# Reading an antibody interface on an EthD domain-containing protein, edit by edit

The target is an EthD domain-containing protein from Actinomycetes; the sequence shown may be just one domain of it.

Target sequence: MITTIALLKAREGLSRDEFVDYYENRHVPLILGLAPAPALYTRSYLPETGERGFPADFDVITHMKFADEATRGAWLALVLADGSGVAEDEARFLDRSRTRSWTVEEHSSS

Starting antibody Fv, heavy chain (HC) then light chain (LC), each numbered sequentially: VH: QVQLQQSGPELVRPGVSVKISCKGSGYLIRIYGTHWVKQSHAESLEWIGVIAPLFDKINYNQKFKDKATMTVDISSSTAYLELARLTSEDSAIYYCARRDLWDIVLAYWGQGTLVTVSS VL: DIVMTQTPKFLLVSAGDKVTITCKASQSVYEVLTWYQQKPGQSPKLLIYYVSNRYTGVPDRFTGSGYGTDFTFTISTVQAEDLAVYFCQQHFSDPPTFGGGTKVEIK

Folding the sequences together gives this model.
């Protein structure tokens, strides 16, 4: 399993409801129309103030899982290709200068 | 290891056409579209368009749609820019370029092809 | 088309000087603003994307700031090798458009 995490910031001028609506109802369908769905594709929307009163620096955590590197590579090739529309769509609802993402080393306990 | 190698300089007469090539190596040209940029003088860069074979998209800057034709030969990994009915205003350096993996920014550039239209 | 107005058009500076170049967009391009360097006889080279992110291998003396319509590019301590033309470019709206360029010469 290849696990990725992205921290995303809404573009200035969007309300929280507008941001969630766009991501869920415009952006996610665009992604799922371009390539086979990842094994996991979730958006965890952060409240403005976290536990212990700290403000969230980001608006959403996007979590993806892929079976292996080859599967993720094929997915990226489709999503990031010129003409996919993904980068243009991200510019409509994200501050892309604030995007942070990683392929993570995931550890779990049961 | 991403490289874009363009065809050599062209000296042509007004009214003819010219076809410039851009061979890409170190990547799949079907996936990473080819952008073309015109430089008329040291301080003038203009985006001509992008040809994106994966989604059958060709997007021209409206200014160039009647002047330029972009094509790609996937089997030879070569993109082409054809300029029709040349005038002195078409004399320029023409670059091919490819985006970065993650962002729509032109990270990889060919060496440029000088087109000179003699009058 | 979004017009990118770049100032100044020309700078003659000494090594070690601070260079500041501004770029103004005719309408908001948010943070979708890129800076290129073109040395004499060379292709453009990507320096900074999304206003302030340096591309791989770009020295930290090159910085950018701004948002919306007003953007600034700075070379904190210019070196002889920084002799070039510098261009801003927006890619928020098609067609992507470039500024008119700023030629930086070093004494």
């Amino acid at each position: 399993m290849i696990t990725t995490i992205a921290l995303l910031k809404a573009r200035e001028g969007l309300s929280r409801d507008e941001f969630v609506d766009y991501y869920e109802n415009r952006h996610v369908p665009l992604i799922l129309g371009l390539a086979p769905a990842p094994a996991l594709y979730t958006r965890s929307y952060l409240p403005e103030t976290g536990e212990r009163g700290f403000p969230a620096d980001f608006d959403v955590i996007t979590h993806m899982k892929f079976a292996d590197e080859a599967t993720r590579g094929a997915w990226l090739a489709l999503v990031l290709a010129d003409g996919s529309g993904v980068a243009e769509d991200e510019a409509r609802f994200l501050d892309r200068s604030r995007t942070r993402s990683w392929t993570v080393e995931e550890h779990s306990s049961s | 290891q991403v490289q874009l190698q363009q065809s050599g300089p062209e000296l042509v007469r007004p009214g003819v056409s010219v076809k410039i090539s851009c061979k890409g190596s170190g990547y799949l040209i079907r996936i990473y579209g080819t952008h073309w940029v015109k430089q008329s003088h040291a301080e003038s860069l203009e985006w001509i368009g992008v040809i994106a074979p994966l989604f059958d998209k060709i997007n021209y800057n409206q200014k160039f749609k009647d002047k330029a034709t972009m094509t790609v030969d996937i089997s030879s990994s070569t993109a082409y820019l054809e300029l029709a009915r040349l005038t002195s205003e078409d004399s320029a350096i023409y670059y091919c370029a490819r985006r970065d993996l993650w962002d729509i920014v032109l990270a990889y550039w060919g060496q440029g092809t000088l087109v000179t239209v003699s009058s | 088309d979004i017009v990118m107005t770049q100032t100044p058009k020309f700078l003659l500076v000494s090594a070690g000087d601070k260079v500041t170049i501004t770029c103004k967009a005719s309408q908001s391009v948010y943070e979708v603003l890129t800076w290129y360097q073109q040395k004499p006889g060379q292709s453009p080279k990507l320096l900074i994307y999304y206003v302030s992110n340096r591309y791989t291998g770009v020295p930290d003396r090159f910085t950018g700031s701004g948002y919306g319509t007003d953007f600034t590019f700075t070379i904190s301590t210019v070196q002889a090798e920084d002799l070039a033309v510098y261009f801003c470019q927006q890619h928020f709206s098609d067609p992507p458009t470039f500024g008119g360029g700023t030629k930086v010469e070093i004494k």

Every structure here is a prediction, and every binding verdict comes from scoring those predicted interfaces, not from a measurement.

## 1. HC p.Phe55His

This edit, in CDR-H2, is predicted to diminish binding, so the starting design remains the current lead. Phe55 lies against target Leu34, Gly83 and Ser84. His55 has no reliably modelled position, so its contacts cannot be compared with those of Phe55. Histidine is smaller and more polar than phenylalanine, but the model does not show whether that is what matters here.

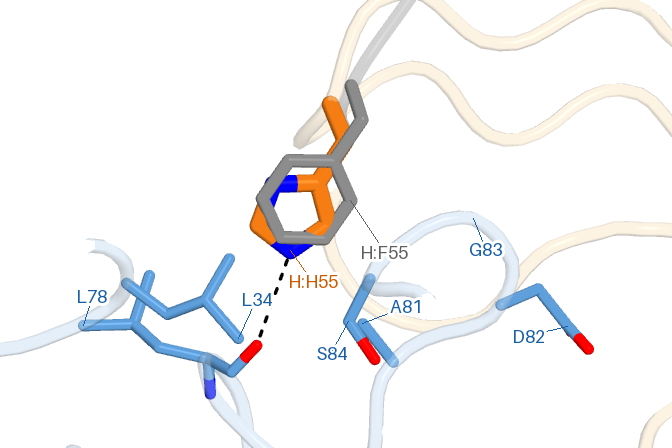
HC p.Phe55His, with the old side chain in gray, the new one in orange and target residues, including Leu34, Gly83 and Ser84, in blue. The close-ups each come from a single predicted structure, whose polar contacts are dashed; the description keeps to bonds found in a majority of the models.

## 2. HC p.Asp103Glu with LC p.Val32Tyr

Together, these edits in CDR-H3 and CDR-L1 give an expected stronger binder, which becomes the current lead. HC Glu103 keeps the salt bridge that Asp103 makes with target Arg96. LC Val32 has no steady contact with the target, whereas Tyr32 hydrogen-bonds to target Arg11 and packs against Ala91 and Arg96. Elsewhere, LC Tyr67 loses its contact with target Glu12. The new tyrosine contacts are a plausible source of the gain, but the edits are not tested separately.

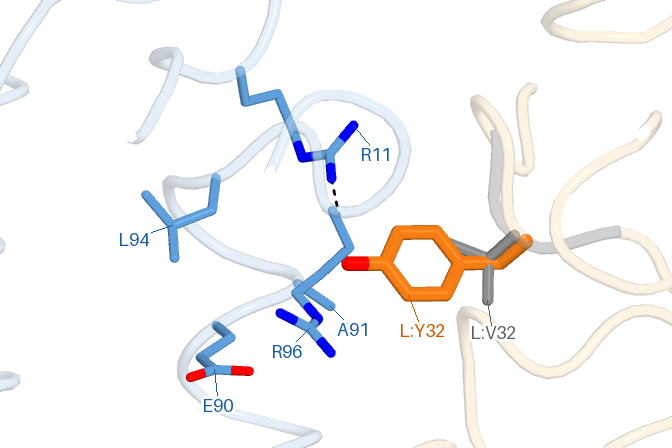
LC p.Val32Tyr, drawn with target Arg11, Ala91 and Arg96 among its neighbors.

## 3. HC p.Arg99Tyr

Predicted affinity decreases sharply with this CDR-H3 edit, and the current lead stays in place. The Arg99 side chain hydrogen-bonds to the backbone of target Leu80 and lies against target Asp82. Tyr99 cannot be placed with confidence. A likely factor is charge: arginine is positive and suits the negative Asp82, while tyrosine is neutral.

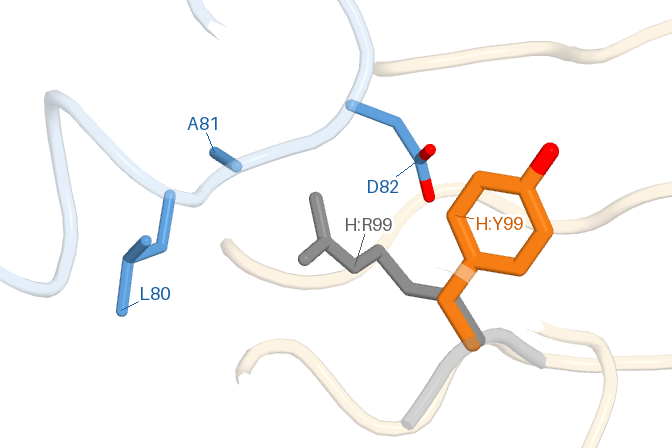
HC p.Arg99Tyr, with the variant laid onto the earlier design's pose near target Leu80, Ala81 and Asp82.

## 4. HC p.Glu103Thr

Replacing this acidic CDR-H3 residue leaves predicted binding about the same, so the edit is not carried forward. Glu103 forms a salt bridge with target Arg96; Thr103, which has no charge, makes only slight contact there. A second salt bridge, between LC Glu31 and target Arg11, also disappears. Since the prediction hardly moves, the Glu103 salt bridge probably contributes little in this model.

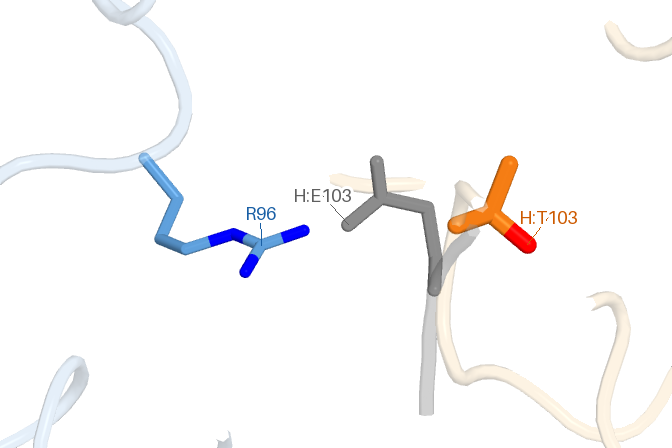
HC p.Glu103Thr, drawn beside target Arg96.

## 5. HC p.Ala52Ser with LC p.Tyr32Asp

With this pair, in CDR-H2 and CDR-L1, the modelled interaction gets much weaker, and the current lead is unchanged. HC Ala52 packs against target Asp82. LC Tyr32 hydrogen-bonds to target Arg11 and covers Ala91 and Arg96. Neither replacement has a dependable modelled position. Aspartate lacks the aromatic surface of tyrosine, which may hurt, but the loss cannot be divided between the two edits.

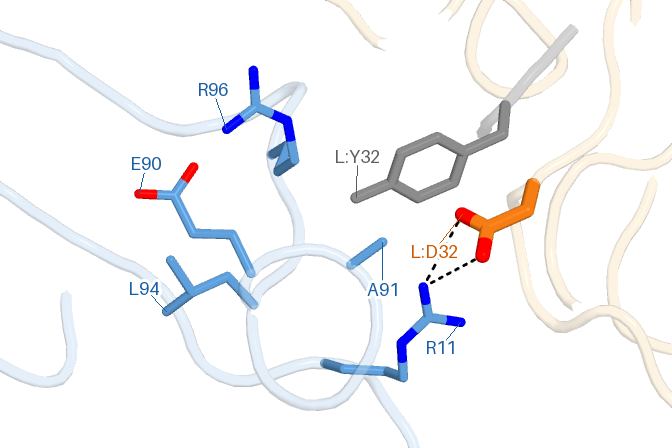
LC p.Tyr32Asp, with target Arg11, Ala91 and Arg96 among the residues drawn.

## 6. HC p.Gly33Leu with HC p.Phe55Met

This variant, changed in CDR-H1 and CDR-H2, is expected to be a far weaker binder; the current lead holds. The backbone of Gly33 hydrogen-bonds to target Asp82, and Phe55 now packs on target Leu34, Leu78, Gly83 and Ser84. The model places neither new residue confidently. Leucine brings bulk where glycine has no side chain, so crowding is one possible reason, though Met55 may share the blame.

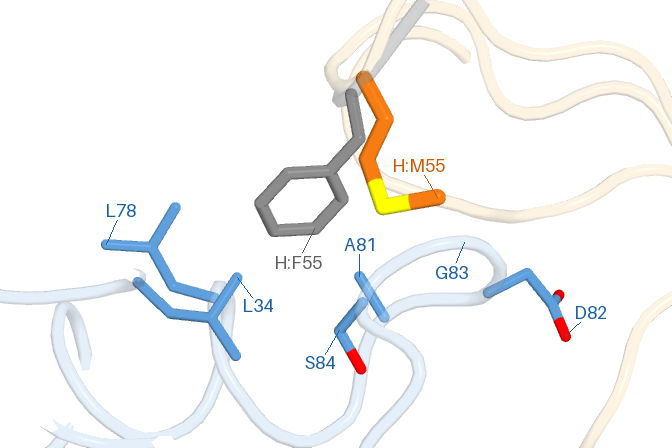
HC p.Phe55Met, laid onto the earlier design's pose, with target Leu34, Leu78, Gly83 and Ser84 among the residues drawn.

## 7. HC p.Ile104Leu

This edit in CDR-H3 is predicted to boost binding, and the variant becomes the current lead. Ile104 packs on target Ala87, while Leu104 packs on target Leu80 instead. Both side chains are hydrophobic and similar in size, but they branch differently. The gain may reflect the better match of one greasy side chain with another at Leu80.

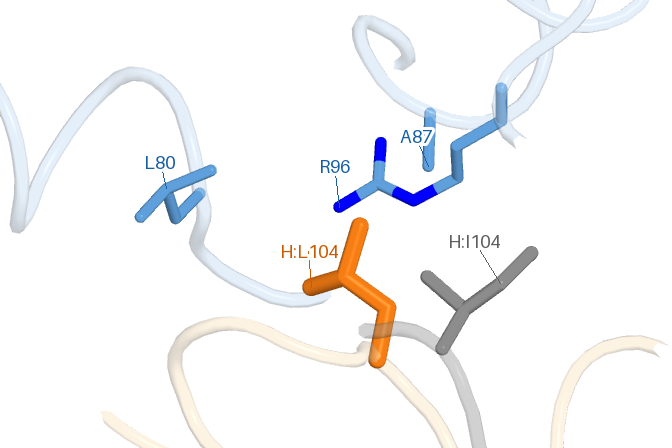
HC p.Ile104Leu, shown with target Leu80, Ala87 and Arg96.

## 8. HC p.Gly33Val

A large drop in predicted affinity follows this CDR-H1 edit, so Gly33 stays in the current lead. As before, the Gly33 backbone hydrogen-bonds to target Asp82, and the replacement has no trustworthy modelled position. Here position 33 changes alone. Valine, like the leucine of step 6, adds a side chain where there was none, and the likely problem is lack of room.

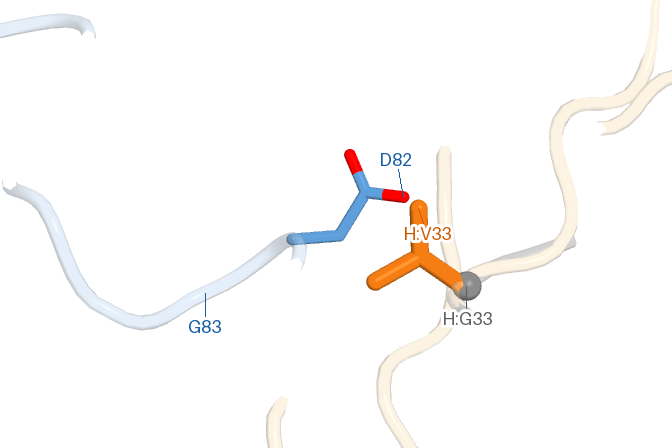
HC p.Gly33Val, laid onto the earlier design's pose near target Asp82 and Gly83.

## 9. HC p.Phe55His

The edit from step 1 returns, now on a changed background, and the modelled interaction gets stronger. The variant is the new current lead. Phe55 packs on target Leu34, Leu78, Gly83 and Ser84. His55 gives up Leu34 but keeps the other three, and its side chain hydrogen-bonds to the backbone of Leu78. That polar contact may repay the lost greasy one. Why the same edit fares differently in step 1 is not clear from the contacts.

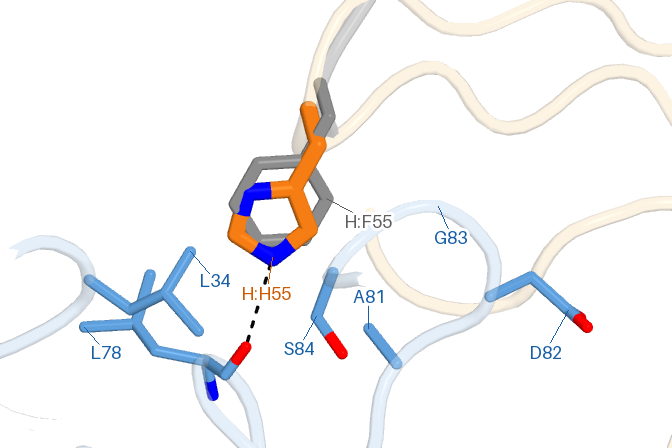
HC p.Phe55His on the later background, with target Leu34, Leu78, Gly83 and Ser84 among the residues drawn.

## 10. HC p.His55Phe with LC p.Tyr32Val

Reversing two earlier edits at once is predicted to diminish binding greatly, and the current lead keeps both His55 and Tyr32. HC Phe55 regains target Leu34 and touches Ala81, but loses the hydrogen bond to the Leu78 backbone. LC Tyr32 packs on target Ala91, whereas Val32 has no steady contact. Both losses could matter, and this pairing does not show which counts for more.

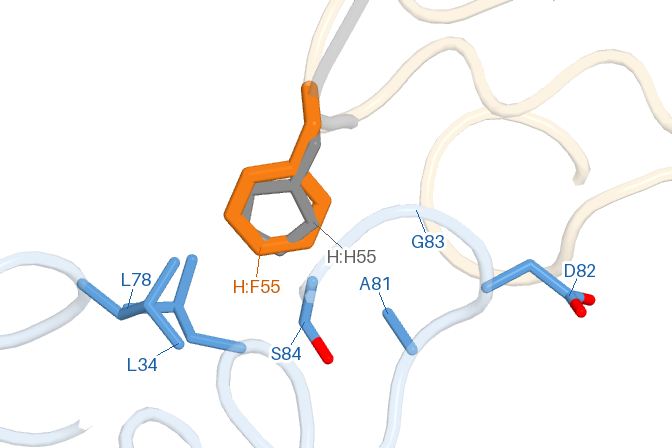
HC p.His55Phe, with target Leu34, Leu78 and Ala81 among the residues drawn.

## 11. HC p.Leu54Trp

The variant with this CDR-H2 edit is expected to be a much weaker binder, leaving the current lead as it was. Leu54 packs on target Leu78, and so does Trp54. What changes is next door: HC His55 no longer packs on Leu78. Tryptophan is far larger than leucine, so it may be crowding its neighbor.

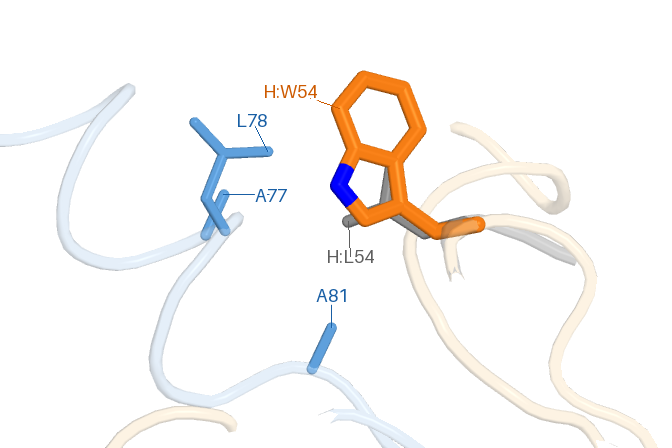
HC p.Leu54Trp, drawn with target Ala77, Leu78 and Ala81.

## 12. HC p.Leu101Phe

Predicted affinity increases with this CDR-H3 edit, which is carried into the current lead. Leu101 packs on target Leu80; Phe101 reaches both Leu76 and Leu80. Nearby, HC Leu54 gains contact with target Ala81, while HC Leu104 loses Ala87. The larger aromatic side chain probably helps by covering more of the target's hydrophobic surface.

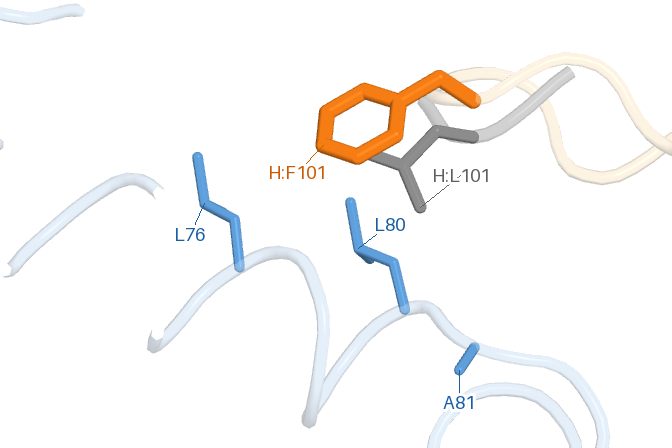
HC p.Leu101Phe, shown with target Leu76, Leu80 and Ala81.

## 13. HC p.Leu104Asp

Predicted binding stays about level after this CDR-H3 edit, and the current lead retains Leu104. Leu104 packs on target Leu80. Asp104 packs on Ala87 instead and sits near target Asp82 and Glu88, which share its negative charge. Salt bridges from HC Arg99 to target Asp82 and from LC Glu31 to target Arg11 are lost, as is the hydrogen bond from LC Tyr50 to target Arg96. On paper this looks costly, so the contacts do not explain the flat result.

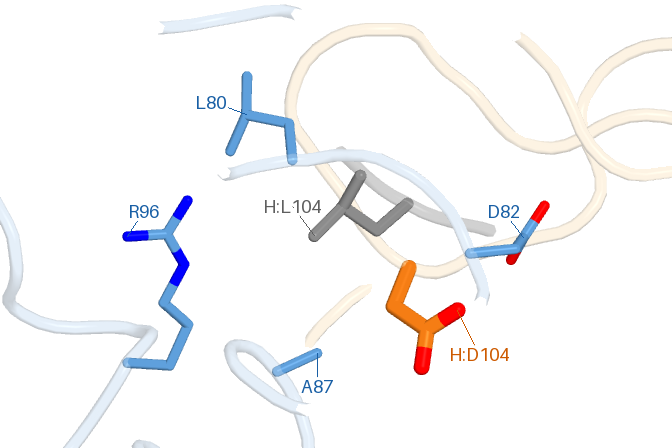
HC p.Leu104Asp, drawn with target Leu80, Asp82, Ala87 and Arg96.

## 14. HC p.His55Tyr with HC p.Trp102Tyr

For this pair, in CDR-H2 and CDR-H3, the modelled interaction gets weaker, and neither edit is kept. Tyr55 holds the hydrogen bond to the backbone of target Leu78 and adds contact with Leu34 and Ala81. Trp102 packs on target Leu76 and Leu80, and its backbone hydrogen-bonds to Arg96; Tyr102 makes only faint contact in that area. The smaller ring at 102 is the likelier weak point, but the edits are not separated.

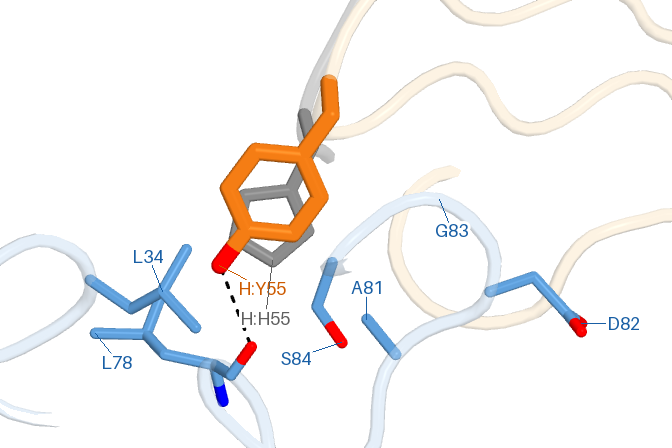
HC p.His55Tyr, with target Leu34, Leu78 and Ala81 among the residues drawn.

## 15. HC p.Tyr32His

This CDR-H1 edit brings no real change in predicted affinity, and the current lead keeps Tyr32. Both Tyr32 and His32 only graze target Asp82. With so little contact to lose, a neutral result is unsurprising.

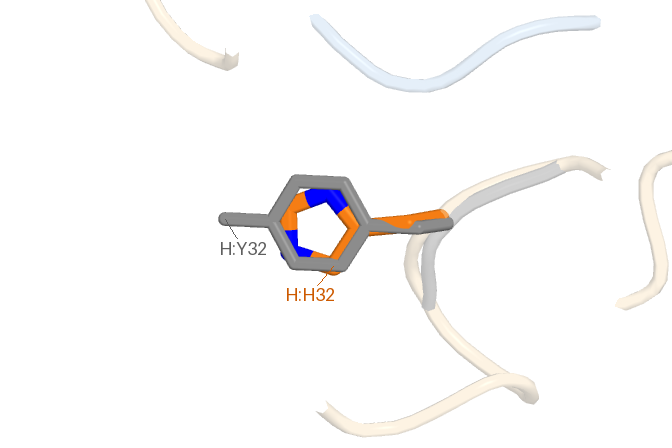
HC p.Tyr32His, with no target residue close enough to be drawn.

## 16. LC p.Tyr50Lys

This CDR-L2 edit is predicted to diminish binding, so the current lead stands. Tyr50 hydrogen-bonds to target Arg96 and packs against it, while Lys50 has little contact there. Lysine and arginine are both positively charged, so repulsion is a reasonable explanation. Contacts elsewhere shift too, including loss of the salt bridge between HC Arg99 and target Asp82.

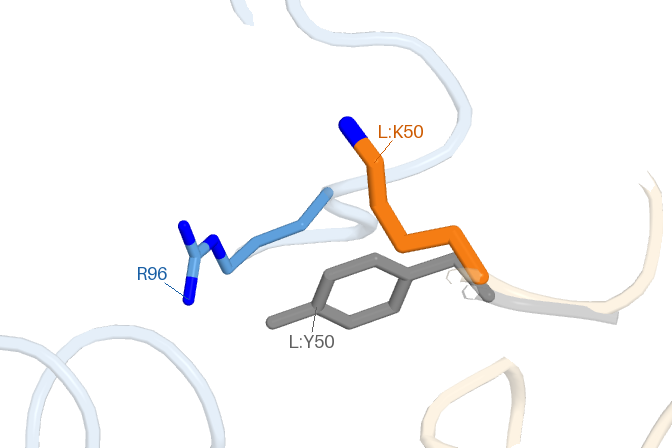
LC p.Tyr50Lys, drawn beside target Arg96.

## 17. HC p.Ala52Gly

Removing this small CDR-H2 side chain makes for an expected binder far weaker than the current lead, which is unchanged. Ala52 packs on target Asp82, but Gly52 scarcely meets it. HC Phe101 also loses target Leu76, and LC Glu31 loses its salt bridge with target Arg11. Glycine has no side chain to fill the space, which may account for part of the drop.

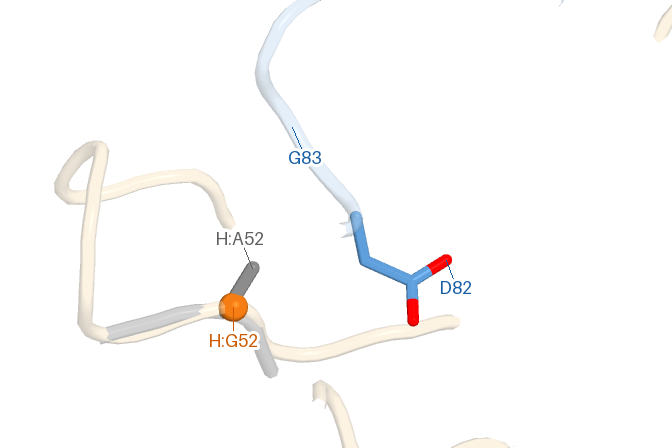
HC p.Ala52Gly, shown with target Asp82 and Gly83.

## The final design

The overall best is the lead from step 12, predicted to bind far better than the starting design. It carries HC p.Phe55His, p.Leu101Phe, p.Asp103Glu and p.Ile104Leu, together with LC p.Val32Tyr.

Final design, HC then LC: VH: QVQLQQSGPELVRPGVSVKISCKGSGYLIRIYGTHWVKQSHAESLEWIGVIAPLHDKINYNQKFKDKATMTVDISSSTAYLELARLTSEDSAIYYCARRDFWELVLAYWGQGTLVTVSS VL: DIVMTQTPKFLLVSAGDKVTITCKASQSVYEYLTWYQQKPGQSPKLLIYYVSNRYTGVPDRFTGSGYGTDFTFTISTVQAEDLAVYFCQQHFSDPPTFGGGTKVEIK

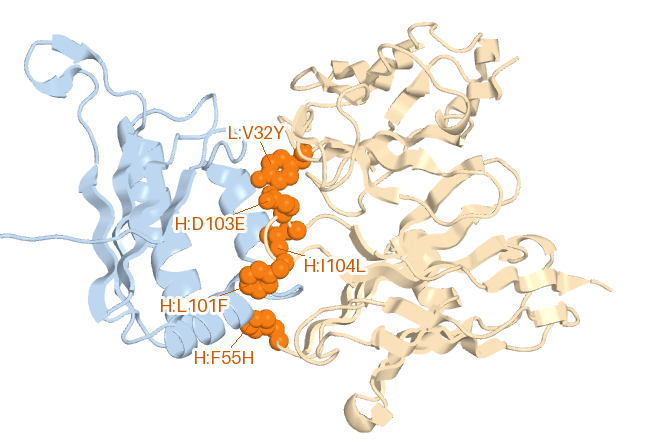
The whole final complex, with the target in pale blue, the binder in pale orange and the side chains that differ from the start as orange spheres.

## What this target wants from a binder

The predictions favor a hydrophobic CDR-H3 surface over target Leu76 and Leu80. Phe101 serves better than leucine there, and Trp102 seems worth keeping, though its replacement is tested only alongside another edit. Leu104 is preferred to isoleucine, yet aspartate scores about as well as leucine, so that position is less strict than its contacts suggest.

Around target Asp82, the predictions favor a positive Arg99 and two very small residues, Gly33 and Ala52. Valine at 33 and glycine at 52 are each strongly disfavored on their own. Beside them, Leu54 suits target Leu78, and tryptophan there is best avoided. At 55, histidine is favored in the later background but not in the original one, so its value depends on the surrounding residues.

On the light chain, Tyr50 fits target Arg96 better than a positive lysine does. Tyr32 also looks valuable near target Ala91, although each change there is paired with another. HC positions 32 and 103 tolerate the single replacements tried, which makes them weaker places to look for gains.